User: The target is the endoribonuclease YbeY from Alphaproteobacteria: MAAKAVAAAAAACLPRLAGGSELSVVFTDDAHMRRLNRTYRRKDKPTNVLSFPAAPPSGGRYGPLLGDMFLASETIAAEAAAEGLTPTDHLTHLIVHGFLHLAGYDHVDDEEAEVMEGLETAILNTMGIADPYAASRRATGL
The starting design is a 65-residue minibinder: QRRRDRGIRVYLFDVNDPEGSMAMFIPLAGAEEEETEEDRRERERRFAAMLRRLRRRFPALFPAQ
How does it sit on the target?

Advisor: Nothing here is measured; all structures and binding effects are computed predictions. The binder's first strand pairs with a target strand, with backbone hydrogen bonds from binder Arg9, Tyr11, Phe13 and Val15 to target Ser21, Leu23, Val25 and Phe27. Binder Ile8, Val10, Met24, Ile26 and Leu28 cover the target helix bearing Ala3, Val6 and Ala10. The binder's helix forms salt bridges with target Glu22 and Asp68, and the following loop meets a largely hydrophobic patch around target Leu36 and Phe70. This design is our first baseline.

User: Binder Tyr11 hydrogen-bonds to target Glu22 and touches Ser24, while binder Leu61 rests on target His32, Leu36 and Phe70. Is Y11Q with L61V favourable for binding?

Advisor: No, it is predicted to be unfavourable, so the baseline stays. The mutant cannot be placed reliably on the target. Smaller side chains may cost packing, but neither change can be singled out.

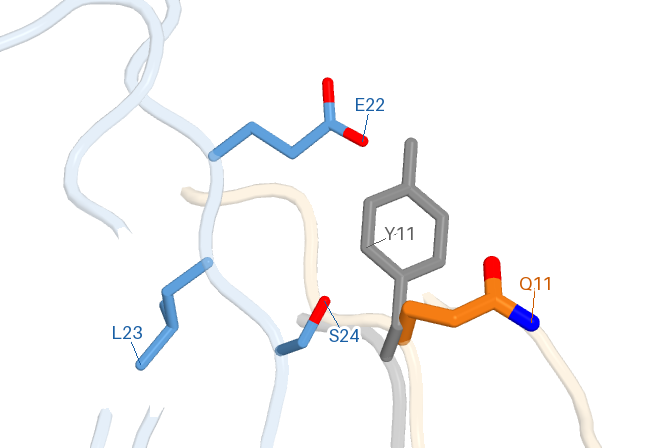
Y11Q beside target Glu22, Leu23 and Ser24, with the old side chain gray, the new one orange and target residues blue. Throughout, dashed lines are the polar contacts of just the one model drawn; the description keeps to bonds found in a majority of the models.

User: Binder Arg9 and Phe13 pair with the target strand and touch its Glu22 and Val26, respectively. Would dropping R9P with F13Y mean missing a better binder?

Advisor: No, drop it; predicted binding declines, and no dependable pose emerges. Proline lacks the backbone NH used in strand pairing, making it a plausible cause, though the tyrosine may contribute.

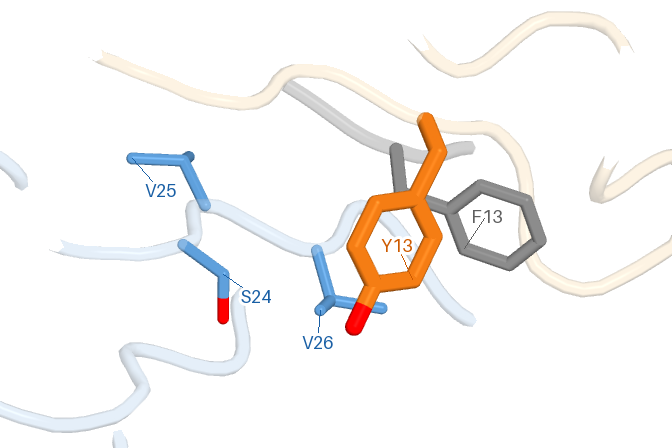
F13Y beside target Ser24, Val25 and Val26.

User: Binder Asp14 grazes target Phe27, and binder Phe58 sits among target Leu36, Tyr40, Phe52, Asp68 and Phe70. How does D14M with F58I stack up against the baseline?

Advisor: Roughly level in predicted binding, so neither is kept. Met14 also only grazes target Phe27. Ile58 retains target Leu36 and Phe70 and trades the others for Thr28 and His32, suggesting that another hydrophobic residue can find alternative packing here.

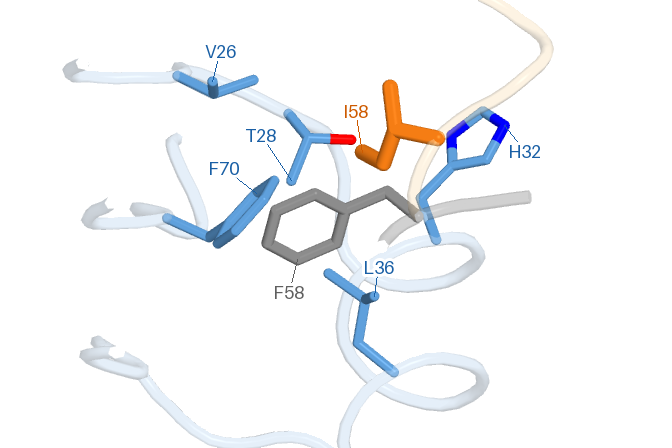
F58I near target Thr28, His32, Leu36 and Phe70, with the old binder laid onto the new pose.

User: Would D14N alone, at that glancing contact with target Phe27, hurt how the binder sticks?

Advisor: No, no real effect is expected, and the baseline stays. Asn14 makes just as little contact, so the negative charge seems unimportant.

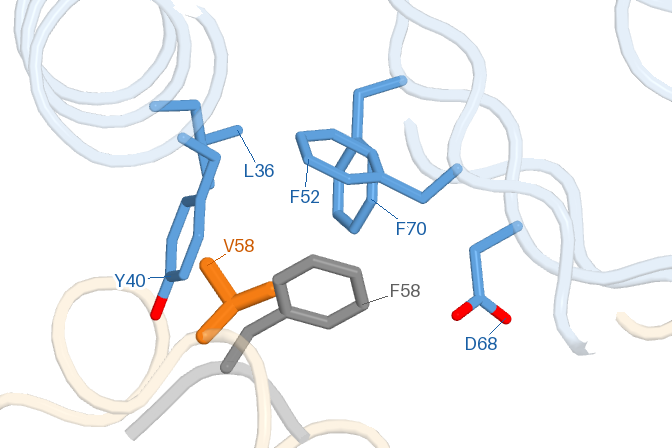
F58V is drawn with target Leu36, Tyr40, Phe52, Asp68 and Phe70.

User: Take that F58V change together with F13P. Binder Phe58 fills the patch around target Leu36, and binder Phe13 makes backbone bonds to target Val25 and Phe27. Is the pair favourable?

Advisor: No, predicted binding is worse, and both are discarded. With no reliable pose, the reason is a guess: proline probably interrupts strand pairing, and valine may be too small for the patch.

User: Binder Leu12 touches target Ala2 and Val25, and binder Asn16 hydrogen-bonds to target Asp29. Would dropping L12G with N16V lose a better binder?

Advisor: No, drop it; modelled binding declines, and the mutant's placement is uncertain. Glycine removes packing and may loosen the strand, while valine cannot make a side-chain hydrogen bond. Either could matter.

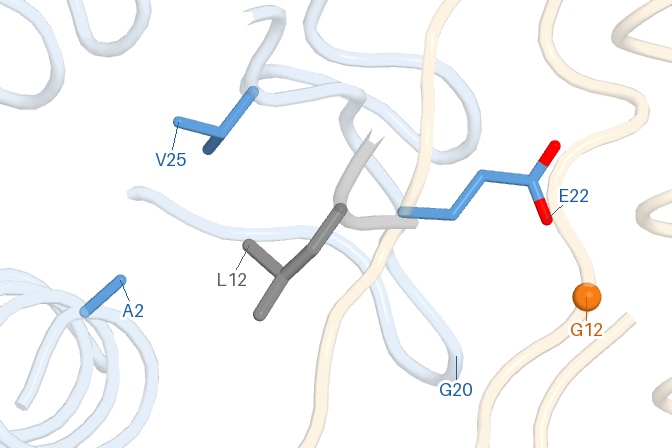
L12G near target Ala2 and Val25, with the mutant laid onto the earlier design's pose.

User: Before we leave position 14 aside, does D14N, next to target Phe27, alter any other contact?

Advisor: Binder Leu61 loses its contact with target Leu36, yet predicted binding stays roughly level, so that contact appears dispensable in this setting.

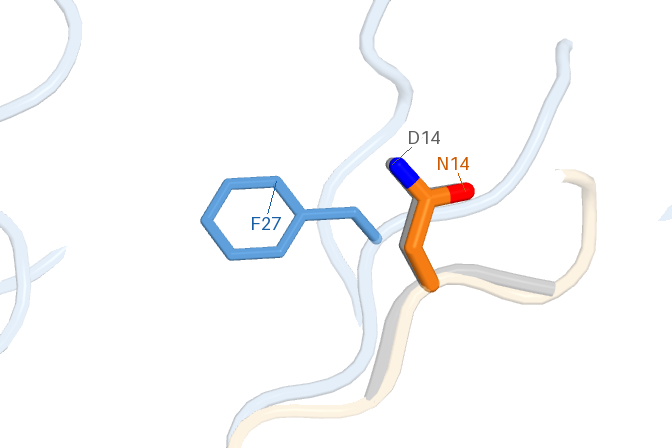
D14N beside target Phe27.

User: How does L12I compare with the baseline, given the leucine's contacts with target Ala2 and Val25?

Advisor: Roughly level in the predictions, so Leu12 stays. Ile12 leans on target Phe27 instead, perhaps an even exchange of hydrophobic contact. Binder Asn16 loses its bond to target Asp29 without an evident net cost.

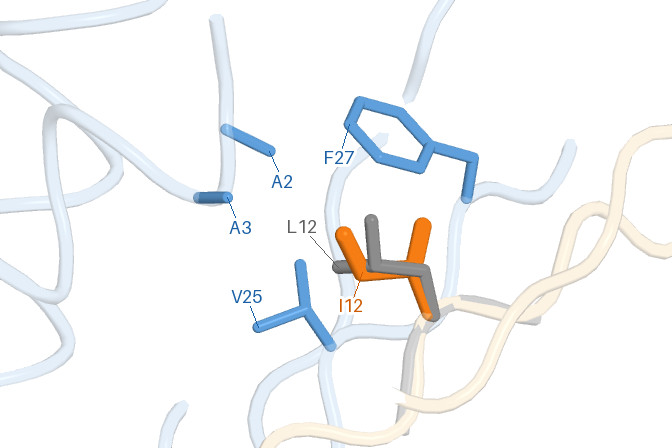
L12I among target Ala2, Ala3, Val25 and Phe27.

User: Binder Val15 makes a backbone bond to target Phe27 and touches Thr28 and His32. Would V15P hurt?

Advisor: No, it is predicted to have no real effect, and it is not kept. Pro15 gives up that bond and lies against target Val26 and His32. The binder shifts, and new contacts, including its Leu54 with target Phe27, may compensate.

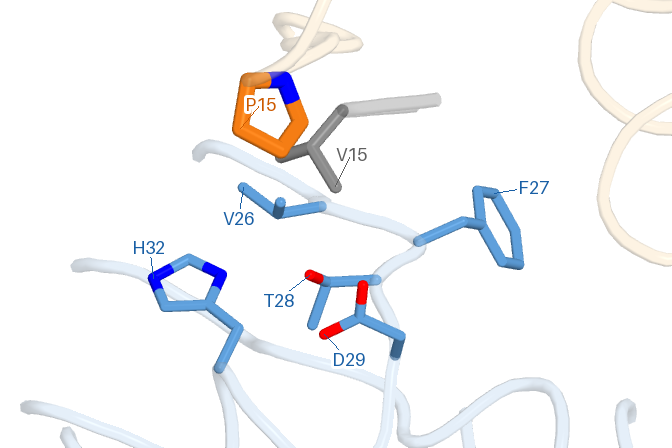
V15P near target Val26, Phe27, Thr28 and His32.

User: Binder Ala60 only brushes target Arg35, Thr39 and Tyr40, while binder Leu61 meets target His32, Leu36 and Phe70. Is A60E with L61V favourable?

Advisor: Yes, it is predicted to be favourable and becomes the baseline. Glu60 rests on target Leu36, Val61 keeps the leucine's partners, and binder Phe62 now reaches target Val26 and Phe70. Binder Arg57 lets go of target Phe52 and Pro53. The loop may settle better on the patch, but neither change is isolated.

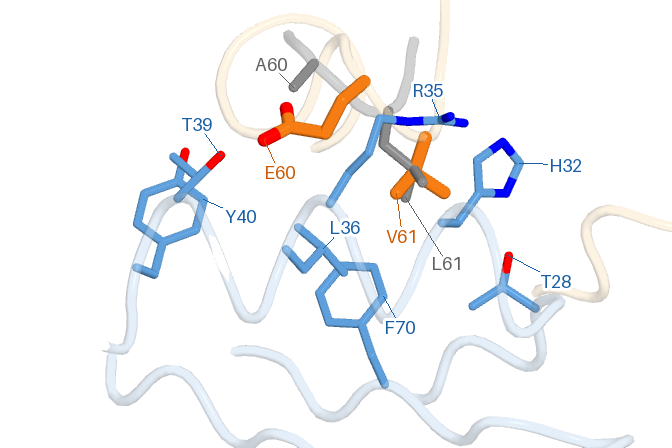
A60E and L61V near target His32, Arg35, Leu36, Tyr40 and Phe70.

User: Binder Arg9 makes backbone bonds to target Ser21 and Leu23 and lies against Glu22. I'm tempted to drop R9Q. Would I miss a better binder?

Advisor: Yes, keep it; it is predicted to bind better and joins the baseline. Gln9 preserves those contacts, while binder Ile8 loses some packing. The contacts don't explain the gain.

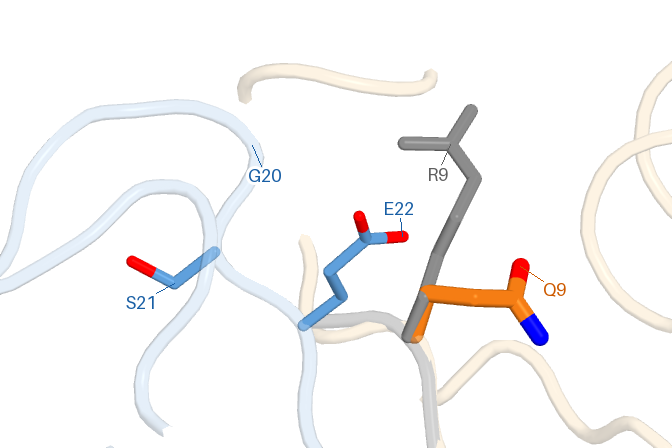
R9Q beside target Gly20, Ser21 and Glu22.

User: Binder Phe13 now covers target Ser24 and Val26, and binder Phe58 still occupies the patch around target Leu36 and Phe70. How does F13K with F58N stack up?

Advisor: Far behind the baseline in predicted binding, so both go. Lys13 keeps the backbone bonds and target Val26, but the binder shifts and Asn58 leaves the patch for target Ser73. Binder Arg46 also loses its salt bridge to target Glu22. Exchanging both aromatic rings for polar groups probably sacrifices much hydrophobic burial.

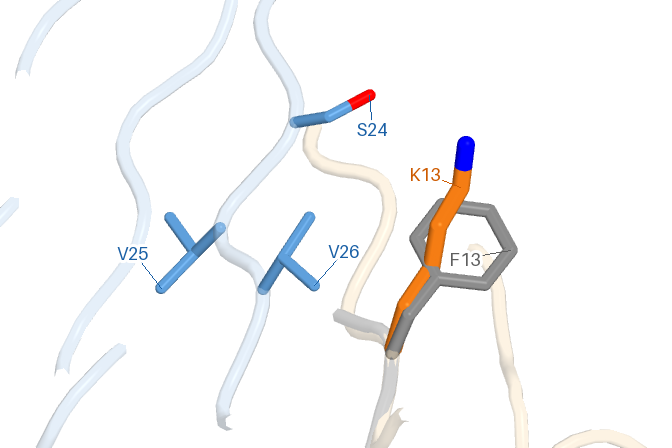
F13K beside target Ser24, Val25 and Val26.

User: Binder Val10 sits against target Val6 and Val25. Would V10L hurt?

Advisor: Yes, it is predicted to hurt, so valine stays. Leu10 keeps both partners and adds target Ala3 and Leu23, but more contact need not mean a better fit. Leucine may crowd this space, and it generally favours strands less than valine does.

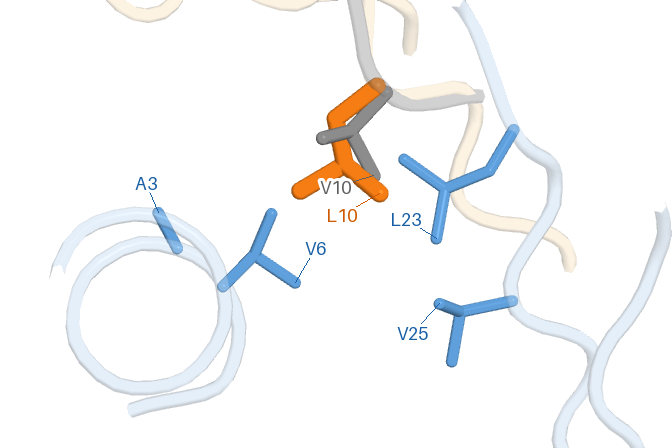
V10L among target Ala3, Val6, Leu23 and Val25.

User: Binder Asp5, in a loop, now just skims target Gly19 and Gly20. Is D5I favourable?

Advisor: No, the prediction is unfavourable, and Asp5 stays. Ile5 touches target Ala18 and Gly19. That glycine-rich loop may offer too little shelter for a hydrophobic side chain.

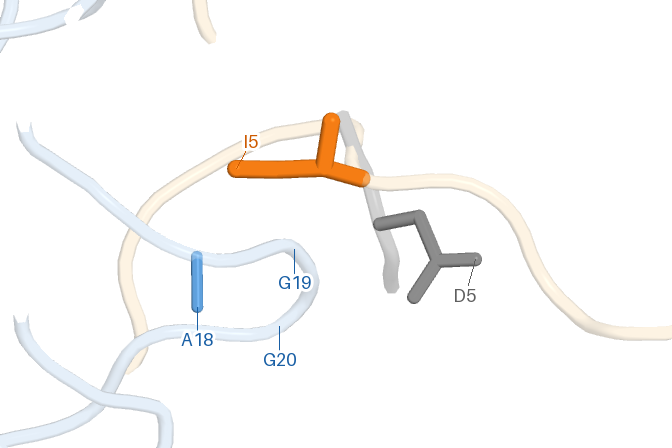
D5I beside target Ala18, Gly19 and Gly20.

User: Binder Asp14 hardly reaches target Phe27, while binder Val15 bonds to that residue's backbone and touches target Thr28. Would dropping D14L with V15P mean missing a better binder?

Advisor: Yes, keep it; modelled binding improves, making this the baseline. Leu14 packs against target Phe27, and Pro15 against target Val26 and Thr28, without the backbone bond. Proline alone is neutral on the earlier baseline, which hints that leucine's hydrophobic contact helps, but D14L is not isolated.

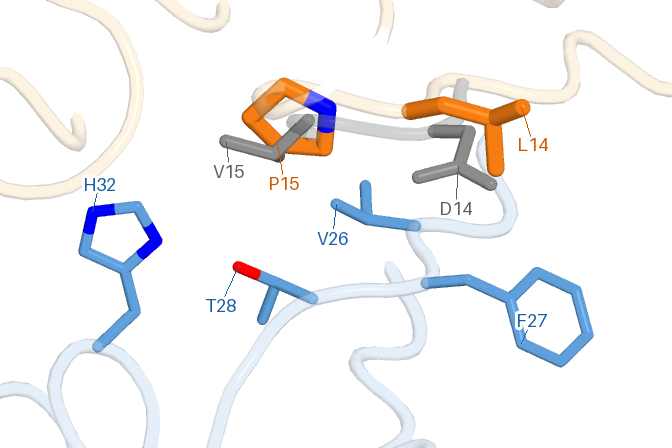
D14L and V15P near target Val26, Phe27, Thr28 and His32.

User: Binder Ile26 covers target Ala3, Val6 and Ala7. Binder Arg53 touches target Leu65 and forms a salt bridge with Asp68. How does I26Y with R53Y compare?

Advisor: It falls behind in predicted binding, and the baseline stands. Tyr26 keeps both alanines but loses target Val6, and Tyr53 scarcely reaches target Asp68. The lost charge pair, a poorer fit on the target helix, or both could be responsible.

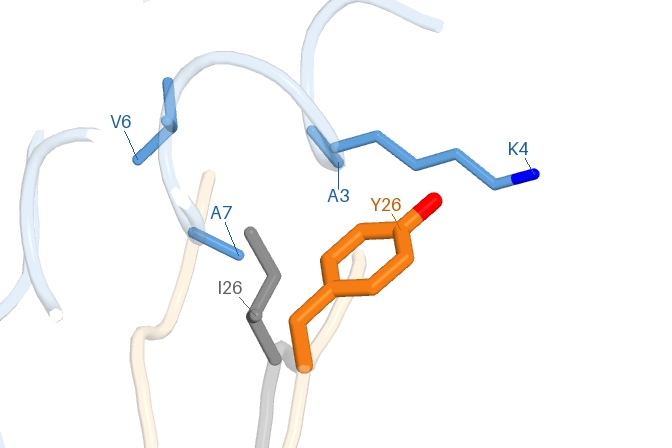
I26Y beside target Ala3, Lys4, Val6 and Ala7.

User: Binder Tyr11 pairs with the target strand and hydrogen-bonds to its Glu22, and binder Pro15 touches target Val26 and Thr28. Would Y11H with P15V hurt?

Advisor: No, it is actually predicted to help, and both are kept. His11 retains the hydrogen bonds and adds contact with target Ser24. Val15 restores the backbone bond to target Phe27, with binder Leu14 still in place. Fuller strand pairing and a more compact ring may both contribute.

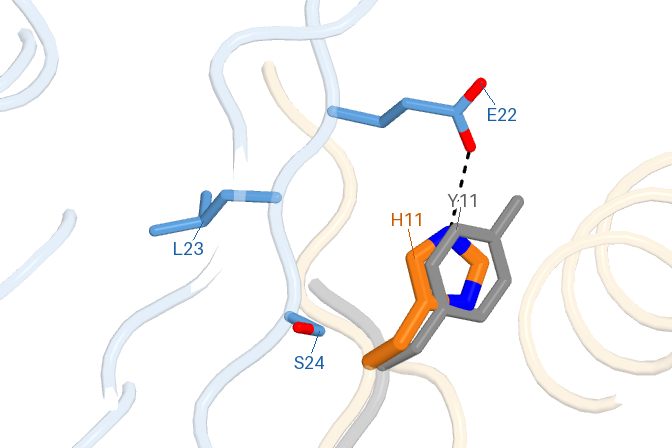
Y11H beside target Glu22, Leu23 and Ser24.

User: Which design is best overall, and what does this target want?

Advisor: The best carries R9Q, Y11H, D14L, A60E and L61V, has a confidently modelled interface, and is predicted to bind far better than the start: QRRRDRGIQVHLFLVNDPEGSMAMFIPLAGAEEEETEEDRRERERRFAAMLRRLRRRFPEVFPAQ

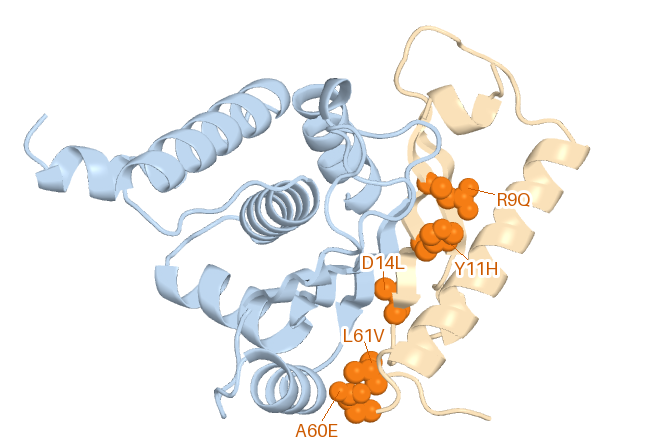
The final complex, with the target pale blue, the binder pale orange and side chains that differ from the start as orange spheres.

The predictions favour a binder strand paired through positions 9, 11, 13 and 15. Along it, the best design has glutamine at 9, compact valine at 10, histidine at 11 to bond with target Glu22, and hydrophobic residues from 12 to 15, including Leu14 against target Phe27.

Elsewhere on the binder, they favour keeping Ile26 against the target helix and Arg46 and Arg53 opposite target Glu22 and Asp68. The patch around target Leu36 and Phe70 suits the binder's hydrophobic Phe58, Val61 and Phe62, accompanied by Glu60.

They argue against isoleucine at binder position 5 and leucine at 10. On evidence from paired changes only, they also discourage proline at 9 or 13, glycine at 12, tyrosines at 26 and 53, and especially polar replacements for both Phe13 and Phe58.